Reshaping a minibinder against an Acinetobacter LprI family protein

The site on this target, a lysozyme inhibitor LprI family protein from Acinetobacter, poses a problem of mixed chemistry. Its helices present aliphatic and aromatic side chains alongside amides and charged groups. A binder has to cover the greasy surface without depriving the polar groups of the partners they would find in water.

The target sequence is: MLTVSQFTFADESKFTKQFSICMDNSRGTTSEMLDCMGIETKYQDTRLNKAYKEVMVTLTAECKSQLQQVQRAWIKYRDTNCNFYADSLATLNSANCFMEITASRVALLQIGI

The starting design, an 86-residue minibinder, is: NSKRLEAIIKVELELAEAISAMINTGDESTAELQKKAFSIVEIVVKIIKNSDDEDKETVYSKALEELKDKGFDEQVIALLKERLSQ

Structure prediction before any mutation:
Amino acid sequence: MLTVSQFTFADESKFTKQFSICMDNSRGTTSEMLDCMGIETKYQDTRLNKAYKEVMVTLTAECKSQLQQVQRAWIKYRDTNCNFYADSLATLNSANCFMEITASRVALLQIGI
Amino acid sequence: NSKRLEAIIKVELELAEAISAMINTGDESTAELQKKAFSIVEIVVKIIKNSDDEDKETVYSKALEELKDKGFDEQVIALLKERLSQ
Repeated sequence: MLTVSQFTFADESKFTKQFSICMDNSRGTTSEMLDCMGIETKYQDTRLNKAYKEVMVTLTAECKSQLQQVQRAWIKYRDTNCNFYADSLATLNSANCFMEITASRVALLQIGI
Repeated sequence: NSKRLEAIIKVELELAEAISAMINTGDESTAELQKKAFSIVEIVVKIIKNSDDEDKETVYSKALEELKDKGFDEQVIALLKERLSQ
């Protein structure tokens, strides 16, 4: 069972101020919240690709291959995990899952920069 | 820095290989493990990331307890513990 805390946005350091403004203006409707989350997820995907490219320059040849394998597995994990919701909030939970997990992966890769 | 990330990547691969071995020895409880395999990896990596001076056994023990708290099958946790202690 998912907790209510998945819909709190107290840690704004992971997400843009534009996301916070978008959510505040959404009037709480599902479709407007989904639009906000979709925009933020696209931004986090861009950050992820940038971090991946920057990290790749810094790694040994062996570790480049290892990161490539791990990153492919992570993408499948994200897709499988975030598409596995069956409650009445399934669409919002899925969108939040993609947004949160992508931002967390960026933060992990940025350790190497 | 890149050395720290390389260590994390290696741990991610070791955990992924351990999980795959458990799935390949196969019973029905491993289907849930397959779906959540990388969430297990992320929990362990998060603990390692926040535990610069703790030994590996303590980090893995904390991670295994968190898996119990999240409702993972104790047989899966026991097998993972055995594999990681090698």

All structures and binding outcomes here are computational estimates, and none has been measured.

In the starting model, the binder's first helix makes most of the contacts. Its Leu5, Ile8, Ile9 and Leu13 meet largely nonpolar target surface, while its Glu12 forms a salt bridge with target Arg105. From the second helix, binder Phe38 lies against target Val70, Trp74 and Tyr77. Each trial applies a set of binder substitutions to the parent sequence, meaning the best design so far, and is judged against it.

Trial 1 changes Ile8 to Val, Ile9 to Gln and Glu42 to Pro. The predicted binding verdict: greatly worsened. In the parent, Ile8 rests on target Leu108 and Ile9 on target Cys63, Gln66 and Leu67, while Glu42 only grazes the site. The variant cannot be placed reliably, so its contacts are unknown. Valine shortens one nonpolar contact, glutamine makes another polar, and proline may disrupt the second helix. Any of these could be responsible.

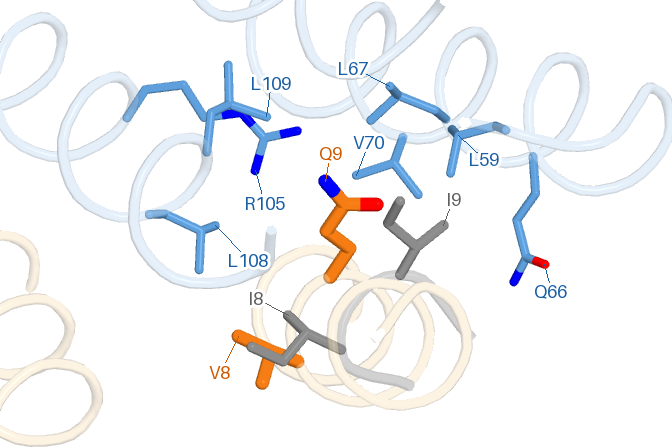
Binder Ile9 to Gln and Ile8 to Val near target Leu67, Val70 and Leu108, with old side chains gray, new ones orange and target residues blue. Here and below, any dashes link polar atoms that lie close in one sampled model; a bond that most other predictions lack is treated as absent in the text.

Trial 2 changes Ile9 to Phe and Phe38 to Ser. My read is probably a large loss in predicted affinity. No dependable bound arrangement emerges. Phenylalanine keeps position 9 hydrophobic, but its rigid ring may not fit where isoleucine sits beside target Cys63 and Leu67. Serine, meanwhile, has little with which to cover the target's Trp74 and Tyr77. The two effects cannot be separated.

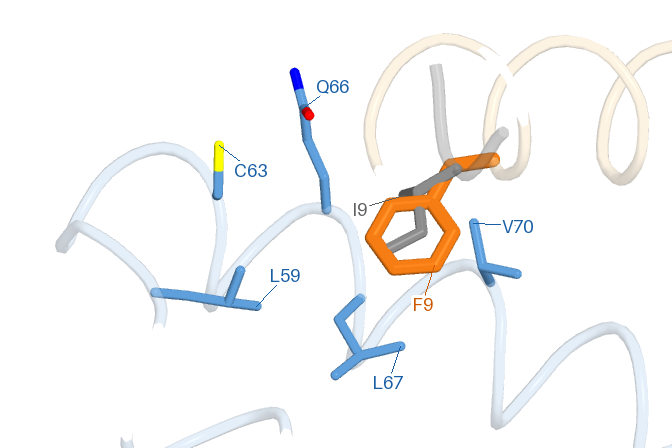
Binder Ile9 to Phe beside target Leu59, Cys63, Gln66, Leu67 and Val70.

Trial 3 changes Ser2 to Gln, Leu5 to Ser and Ser39 to Tyr. For this binder, the set is predicted to hinder binding severely. Leu5 normally nestles against target Val55, Leu109 and Gly112, whereas Ser2 touches target Thr58 and Ser39 hardly reaches target Tyr77. The new complex is too uncertain to inspect, but trading a leucine for a small polar residue on that greasy patch is a plausible cause.

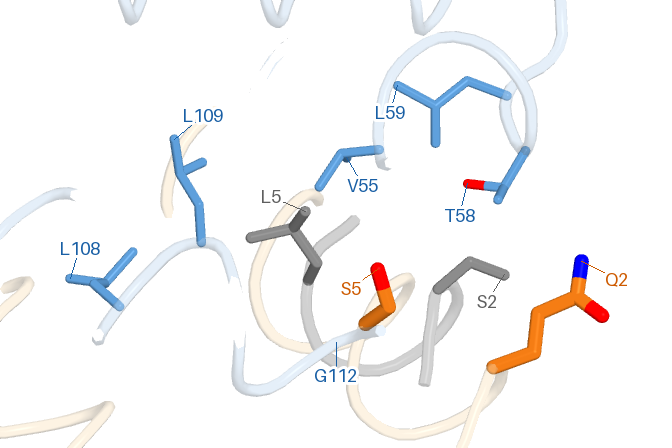
Binder Leu5 to Ser and Ser2 to Gln near target Val55, Thr58, Leu109 and Gly112.

Trial 4 changes Leu13 to Tyr and Phe38 to Gln. The computed binding verdict: improved. Tyr13 keeps leucine's contacts with target Gln66 and Val70 and extends to Gln69. Gln38 gives up the target's Val70 and Trp74 but stays against Tyr77 and now hydrogen bonds to it. Binder Ala37 and Val41 also settle onto that tyrosine and binder Gln34 meets target Thr80, although Ser2 loosens its hold on target Thr58. Both new side chains combine a contact surface with a polar tip, which may suit these partly polar surroundings. The pair enters the parent sequence.

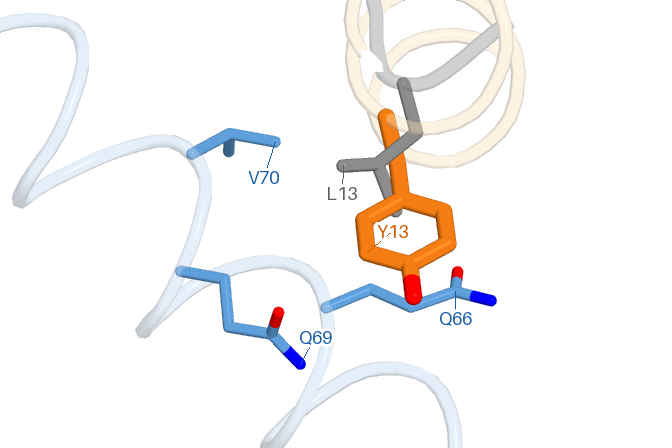
Binder Leu13 to Tyr beside target Gln66, Gln69 and Val70.

Trial 5 changes Ser2 to Leu, Ile8 to Val and Glu12 to Lys. I read this as a probable steep loss in modelled affinity. The parent's Glu12 lies across target Val70 and pairs with Arg105, so lysine would replace an attraction with a repulsion. Valine may also weaken the contact with target Leu108, while position 2 had little contact to lose. With no trustworthy placement of the variant, these remain inferences.

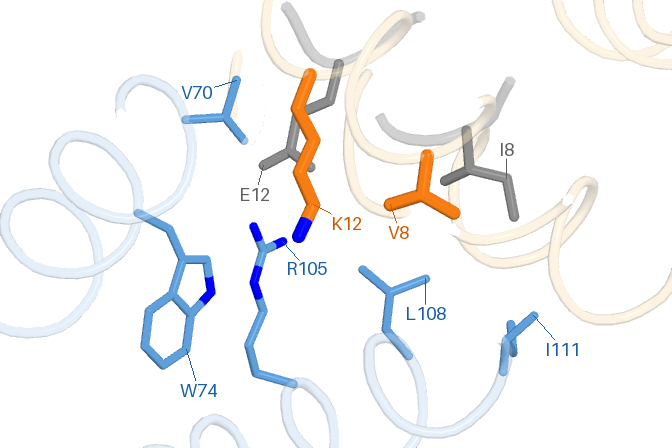
Binder Glu12 to Lys and Ile8 to Val near target Val70, Arg105 and Leu108, with the variant laid onto the earlier design's pose.

Trial 6 changes Glu12 to Thr and Val41 to Ala. Together they are expected to hinder binding badly. The model no longer settles on a convincing complex. Threonine is short and neutral, so it cannot keep the salt bridge to target Arg105, and it is less favorable in a helix. Alanine also trims the side chain that rested on target Tyr77.

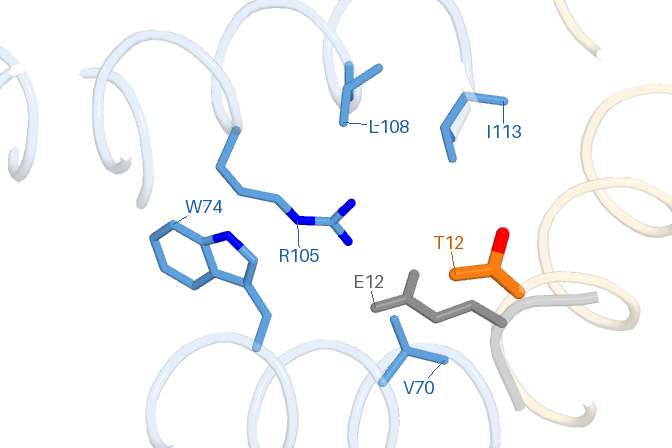
Binder Glu12 to Thr near target Val70, Trp74 and Arg105.

Trial 7 changes Glu6 to His, Glu12 to Asp and Val45 to Ile. The predicted verdict on binding: much worsened. The parent's Glu6 lies along target Leu59 and Cys63 and hydrogen bonds to the backbone of Thr60, an arrangement a histidine ring may not reproduce. Aspartate keeps the charge at position 12 but is one methylene shorter, perhaps too short for target Arg105. Val45 has no stable target contact, and the variant's own contacts cannot be established.

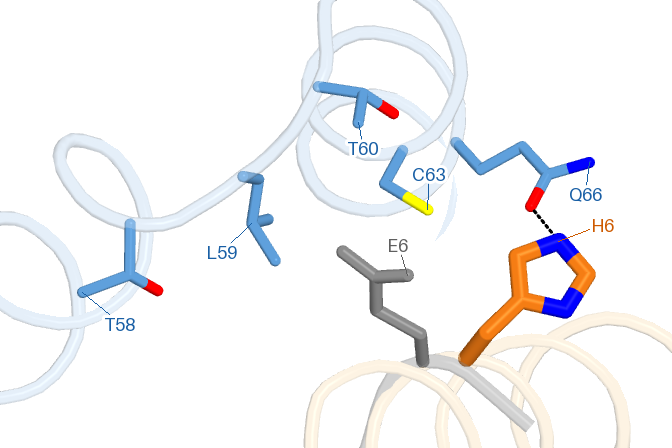
Binder Glu6 to His near target Leu59, Thr60 and Cys63.

Trial 8 changes Lys10 to Glu and Glu12 to Asn. My reading is probably a major loss in computed affinity. Again the binder finds no reliable position. Lys10 only brushes target Glu62 and Gln66, although reversing its charge could repel that glutamate. Asparagine lacks both the charge and the length of Glu12. Every replacement so far at position 12 lacks one or both, suggesting that the pairing with target Arg105 matters, though each came with other substitutions.

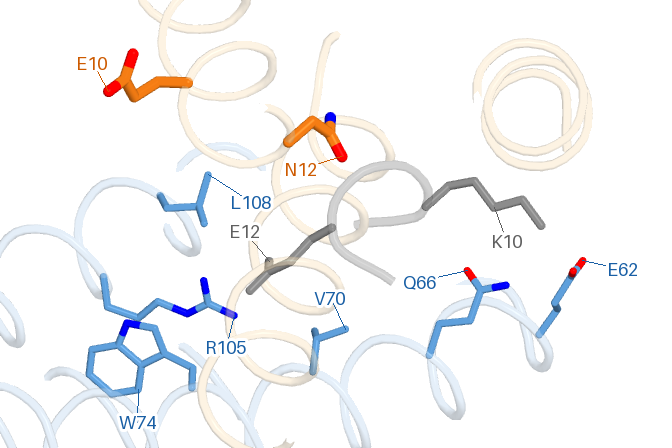
Binder Glu12 to Asn and Lys10 to Glu near target Glu62, Gln66 and Arg105, with the variant laid onto the earlier design's pose.

Trial 9 changes Arg4 to Glu, Glu6 to Asp and Lys49 to Pro. For this binder, the combination is predicted to hinder binding heavily. Arg4 leans on target Ile111 in the parent, and shortening Glu6 could pull its carboxylate away from the backbone of target Thr60. Lys49 has no persistent contact in this parent, but proline lacks the backbone amide hydrogen that helps hold a helix together. The uncertain model cannot distinguish lost contacts from a damaged fold.

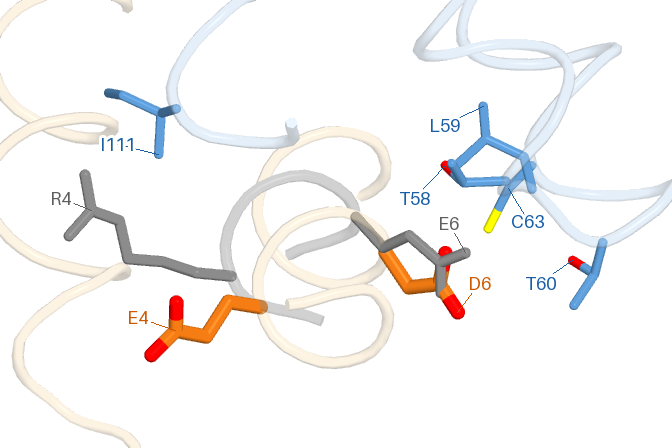
Binder Glu6 to Asp and Arg4 to Glu near target Leu59, Thr60 and Ile111.

Trial 10 changes Glu12 to Asp, Tyr13 to Lys and Gln38 to Ser. The modelled binding verdict: sharply worsened. No credible docking results. The set shortens the acid facing target Arg105, removes the ring covering target Gln66, Gln69 and Val70, and shrinks the partner of target Tyr77. Keeping a negative charge at position 12 is not enough here, but the other losses could explain that.

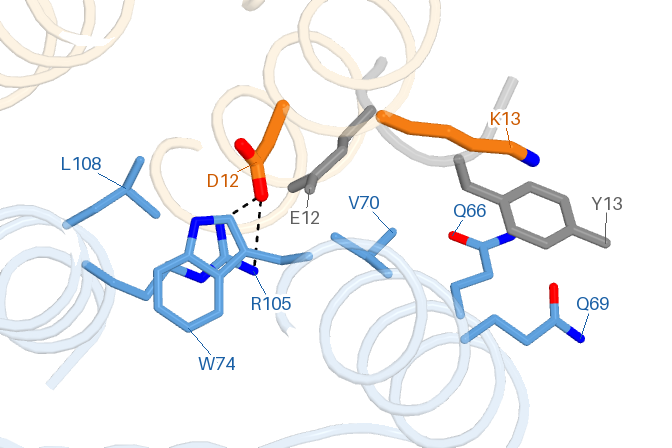
Binder Glu12 to Asp and Tyr13 to Lys near target Gln66, Gln69, Val70 and Arg105.

Trial 11 changes Gln34 to Tyr and Gln38 to Glu. Here I see a probable loss in predicted affinity. Position 34 moves its contact from target Thr80 to Tyr77. Glu38 still touches that tyrosine, but the hydrogen bond made by glutamine disappears. Glutamate has nearly the same shape, yet it cannot donate a hydrogen bond and costs more to withdraw from water. That may account for the decline, as might the bulk of Tyr34.

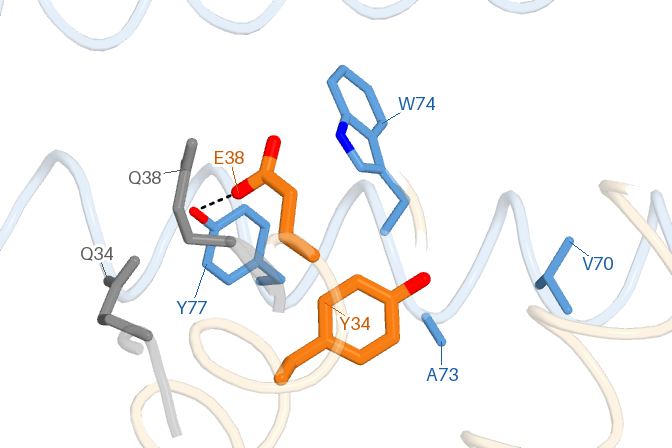
Binder Gln34 to Tyr and Gln38 to Glu near target Ala73, Trp74 and Tyr77, with the old binder laid onto the new pose.

Trial 12 changes Leu5 to Glu, Val44 to Ile and Ile48 to Phe. These are expected to hinder binding greatly. All three original residues touch target Leu108, with Leu5 also reaching Val55 and Gly112, and Ile48 reaching Ile111. The variant's binding mode is unresolved. Glutamate would put a charge on nonpolar surface, echoing the polar serine tried at position 5, while the two larger residues could crowd the patch.

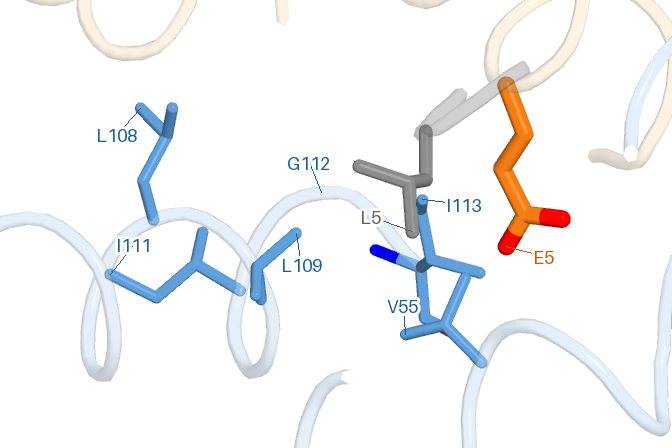
Binder Leu5 to Glu among target Val55, Leu108, Leu109 and Gly112.

Trial 13 changes Asn1 to Ser, Ala7 to Leu and Lys49 to Leu. The predicted binding verdict: improved. Where Asn1 only skimmed the target, Ser1 makes a backbone-to-backbone hydrogen bond with its Ile111. Leu49 gains contact with the same residue, a natural nonpolar match, while position 7 stays clear of the target. Binder Val45 picks up target Leu108, although the contacts of binder Arg4 with Ile111, Gln34 with Thr80 and Ala37 with Tyr77 fade. A snugger fit around target Ile111 may explain the gain. All three substitutions are carried forward.

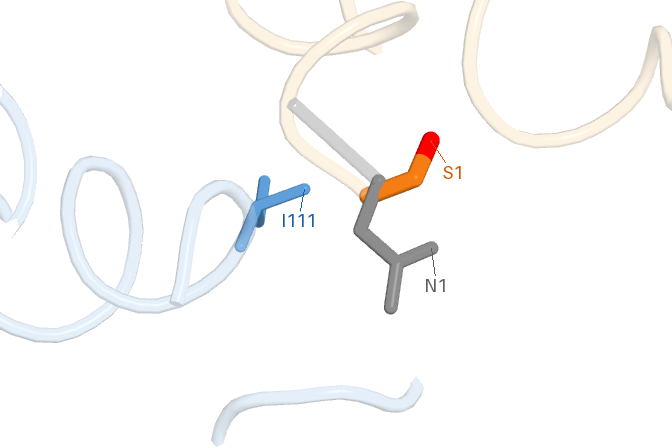
Binder Asn1 to Ser beside target Ile111.

Trial 14 changes Ala16 to Leu, Thr30 to Glu and the binder's Lys70 to Arg. My read is probably a gain in computed affinity. None of the old residues has a lasting target contact. Leu16 now reaches target Val70 and Ala73, and Glu30 forms a salt bridge with target Lys76. Arg70, on the binder's third helix, remains off the interface, and Val45 loses target Leu108. The added nonpolar cover and charge pair are the likely contributors, though neither is tested alone. This becomes the parent sequence.

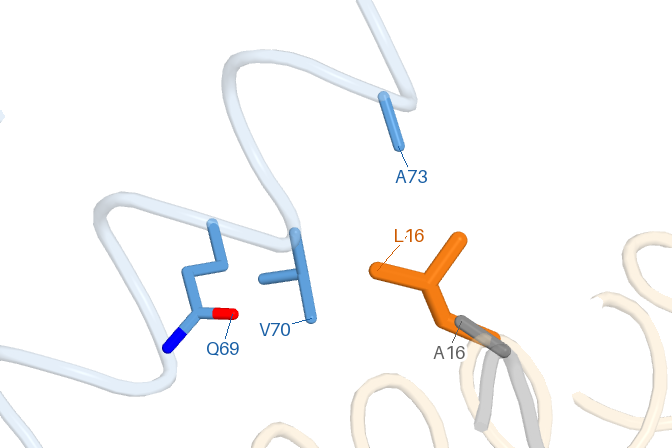
Binder Ala16 to Leu near target Gln69, Val70 and Ala73.

Trial 15 changes Ser2 to Leu and Gln34 to Leu. For this binder, the pair is predicted to be roughly binding-neutral. Leu2 firms up a faint contact with target Thr58, while Leu34 sits more loosely on target Tyr77 than glutamine did. Binder Ala31 and Lys35 gain contacts with target Thr80 and Tyr77, respectively, but Glu6 loses its hydrogen bond to target Thr60 and Tyr13 slips off target Val70. Gains and losses seem to cancel, and the parent stands.

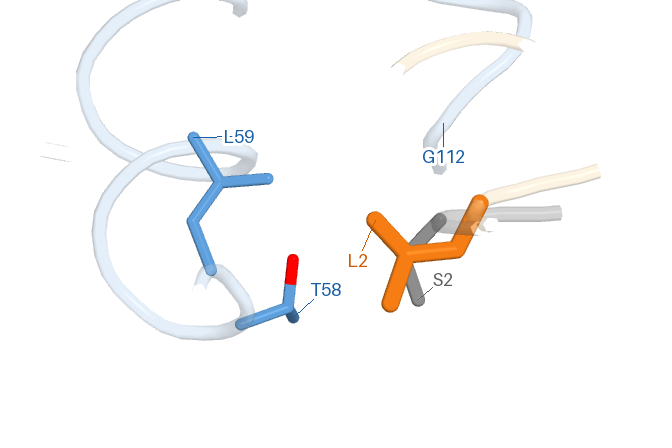
Binder Ser2 to Leu near target Thr58, Leu59 and Gly112.

Trial 16 changes Glu30 to Tyr, Gln34 to Met and Lys35 to His. The modelled binding verdict: about steady. Tyr30 exchanges the salt bridge for nonionic contact with target Lys76 and a hydrogen bond to the backbone of target Ala73. Met34 keeps the contact with target Tyr77, His35 turns a glancing touch on that residue into a hydrogen bond, and binder Ile8 gains target Ile111. This edge appears to accept different chemistries, but the parent is retained.

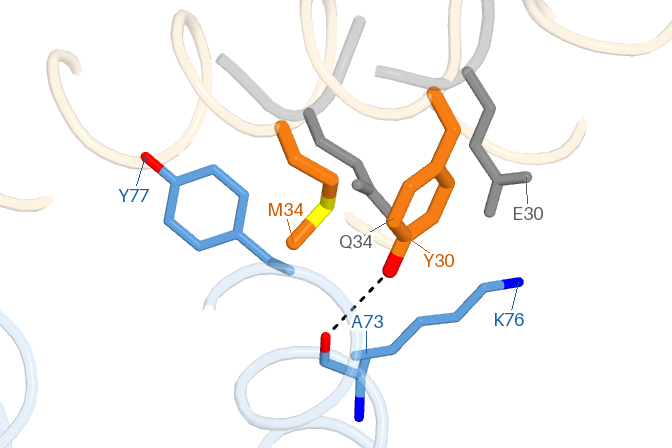
Binder Glu30 to Tyr and Gln34 to Met beside target Ala73, Lys76 and Tyr77.

The best design overall comes from trial 14. It carries Ser1, Leu7, Tyr13, Leu16, Glu30, Gln38, Leu49 and Arg70, has a confidently modelled interface, and is predicted to bind far better than the starting design.

Its sequence is: SSKRLELIIKVEYELLEAISAMINTGDESEAELQKKAQSIVEIVVKIILNSDDEDKETVYSKALEELKDRGFDEQVIALLKERLSQ

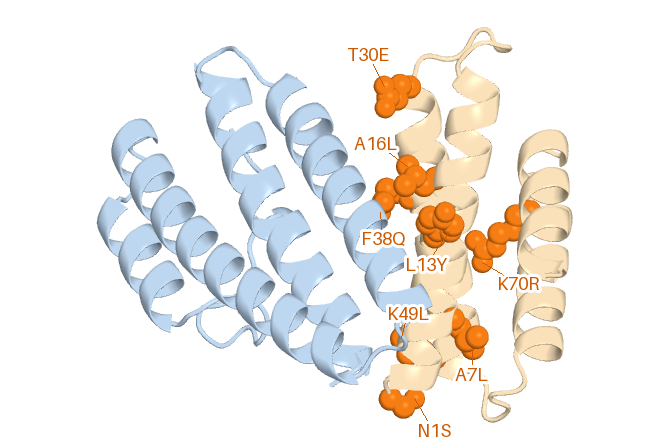
The whole final complex, with the target pale blue, the binder pale orange and side chains that differ from the start as orange spheres.

The predictions favor a binder whose first helix carries the interface. That means aliphatic residues at binder positions 5, 8 and 9, covering target Val55, Leu59, Leu67, Leu108 and Leu109, and full-length glutamates at 6 and 12, reaching the target's Thr60 backbone and Arg105. Tyrosine at 13 and leucine at 16 extend the cover over target Gln66, Val70 and Ala73, while the backbone of Ser1 and a leucine at 49 engage target Ile111.

On the second helix, the models favor neutral glutamine at 38 against target Tyr77, although its hydrogen bond is absent from the final model. Positions 30 and 34 look more permissive, with glutamate or tyrosine serving beside target Lys76. The predictions argue against polar residues at 5, reshaping 8 or 9, shortening or neutralizing the acids at 6 and 12, reversing the charge at 12, and putting proline in a helix. Because every trial combines substitutions, these preferences are inferences from sets of changes.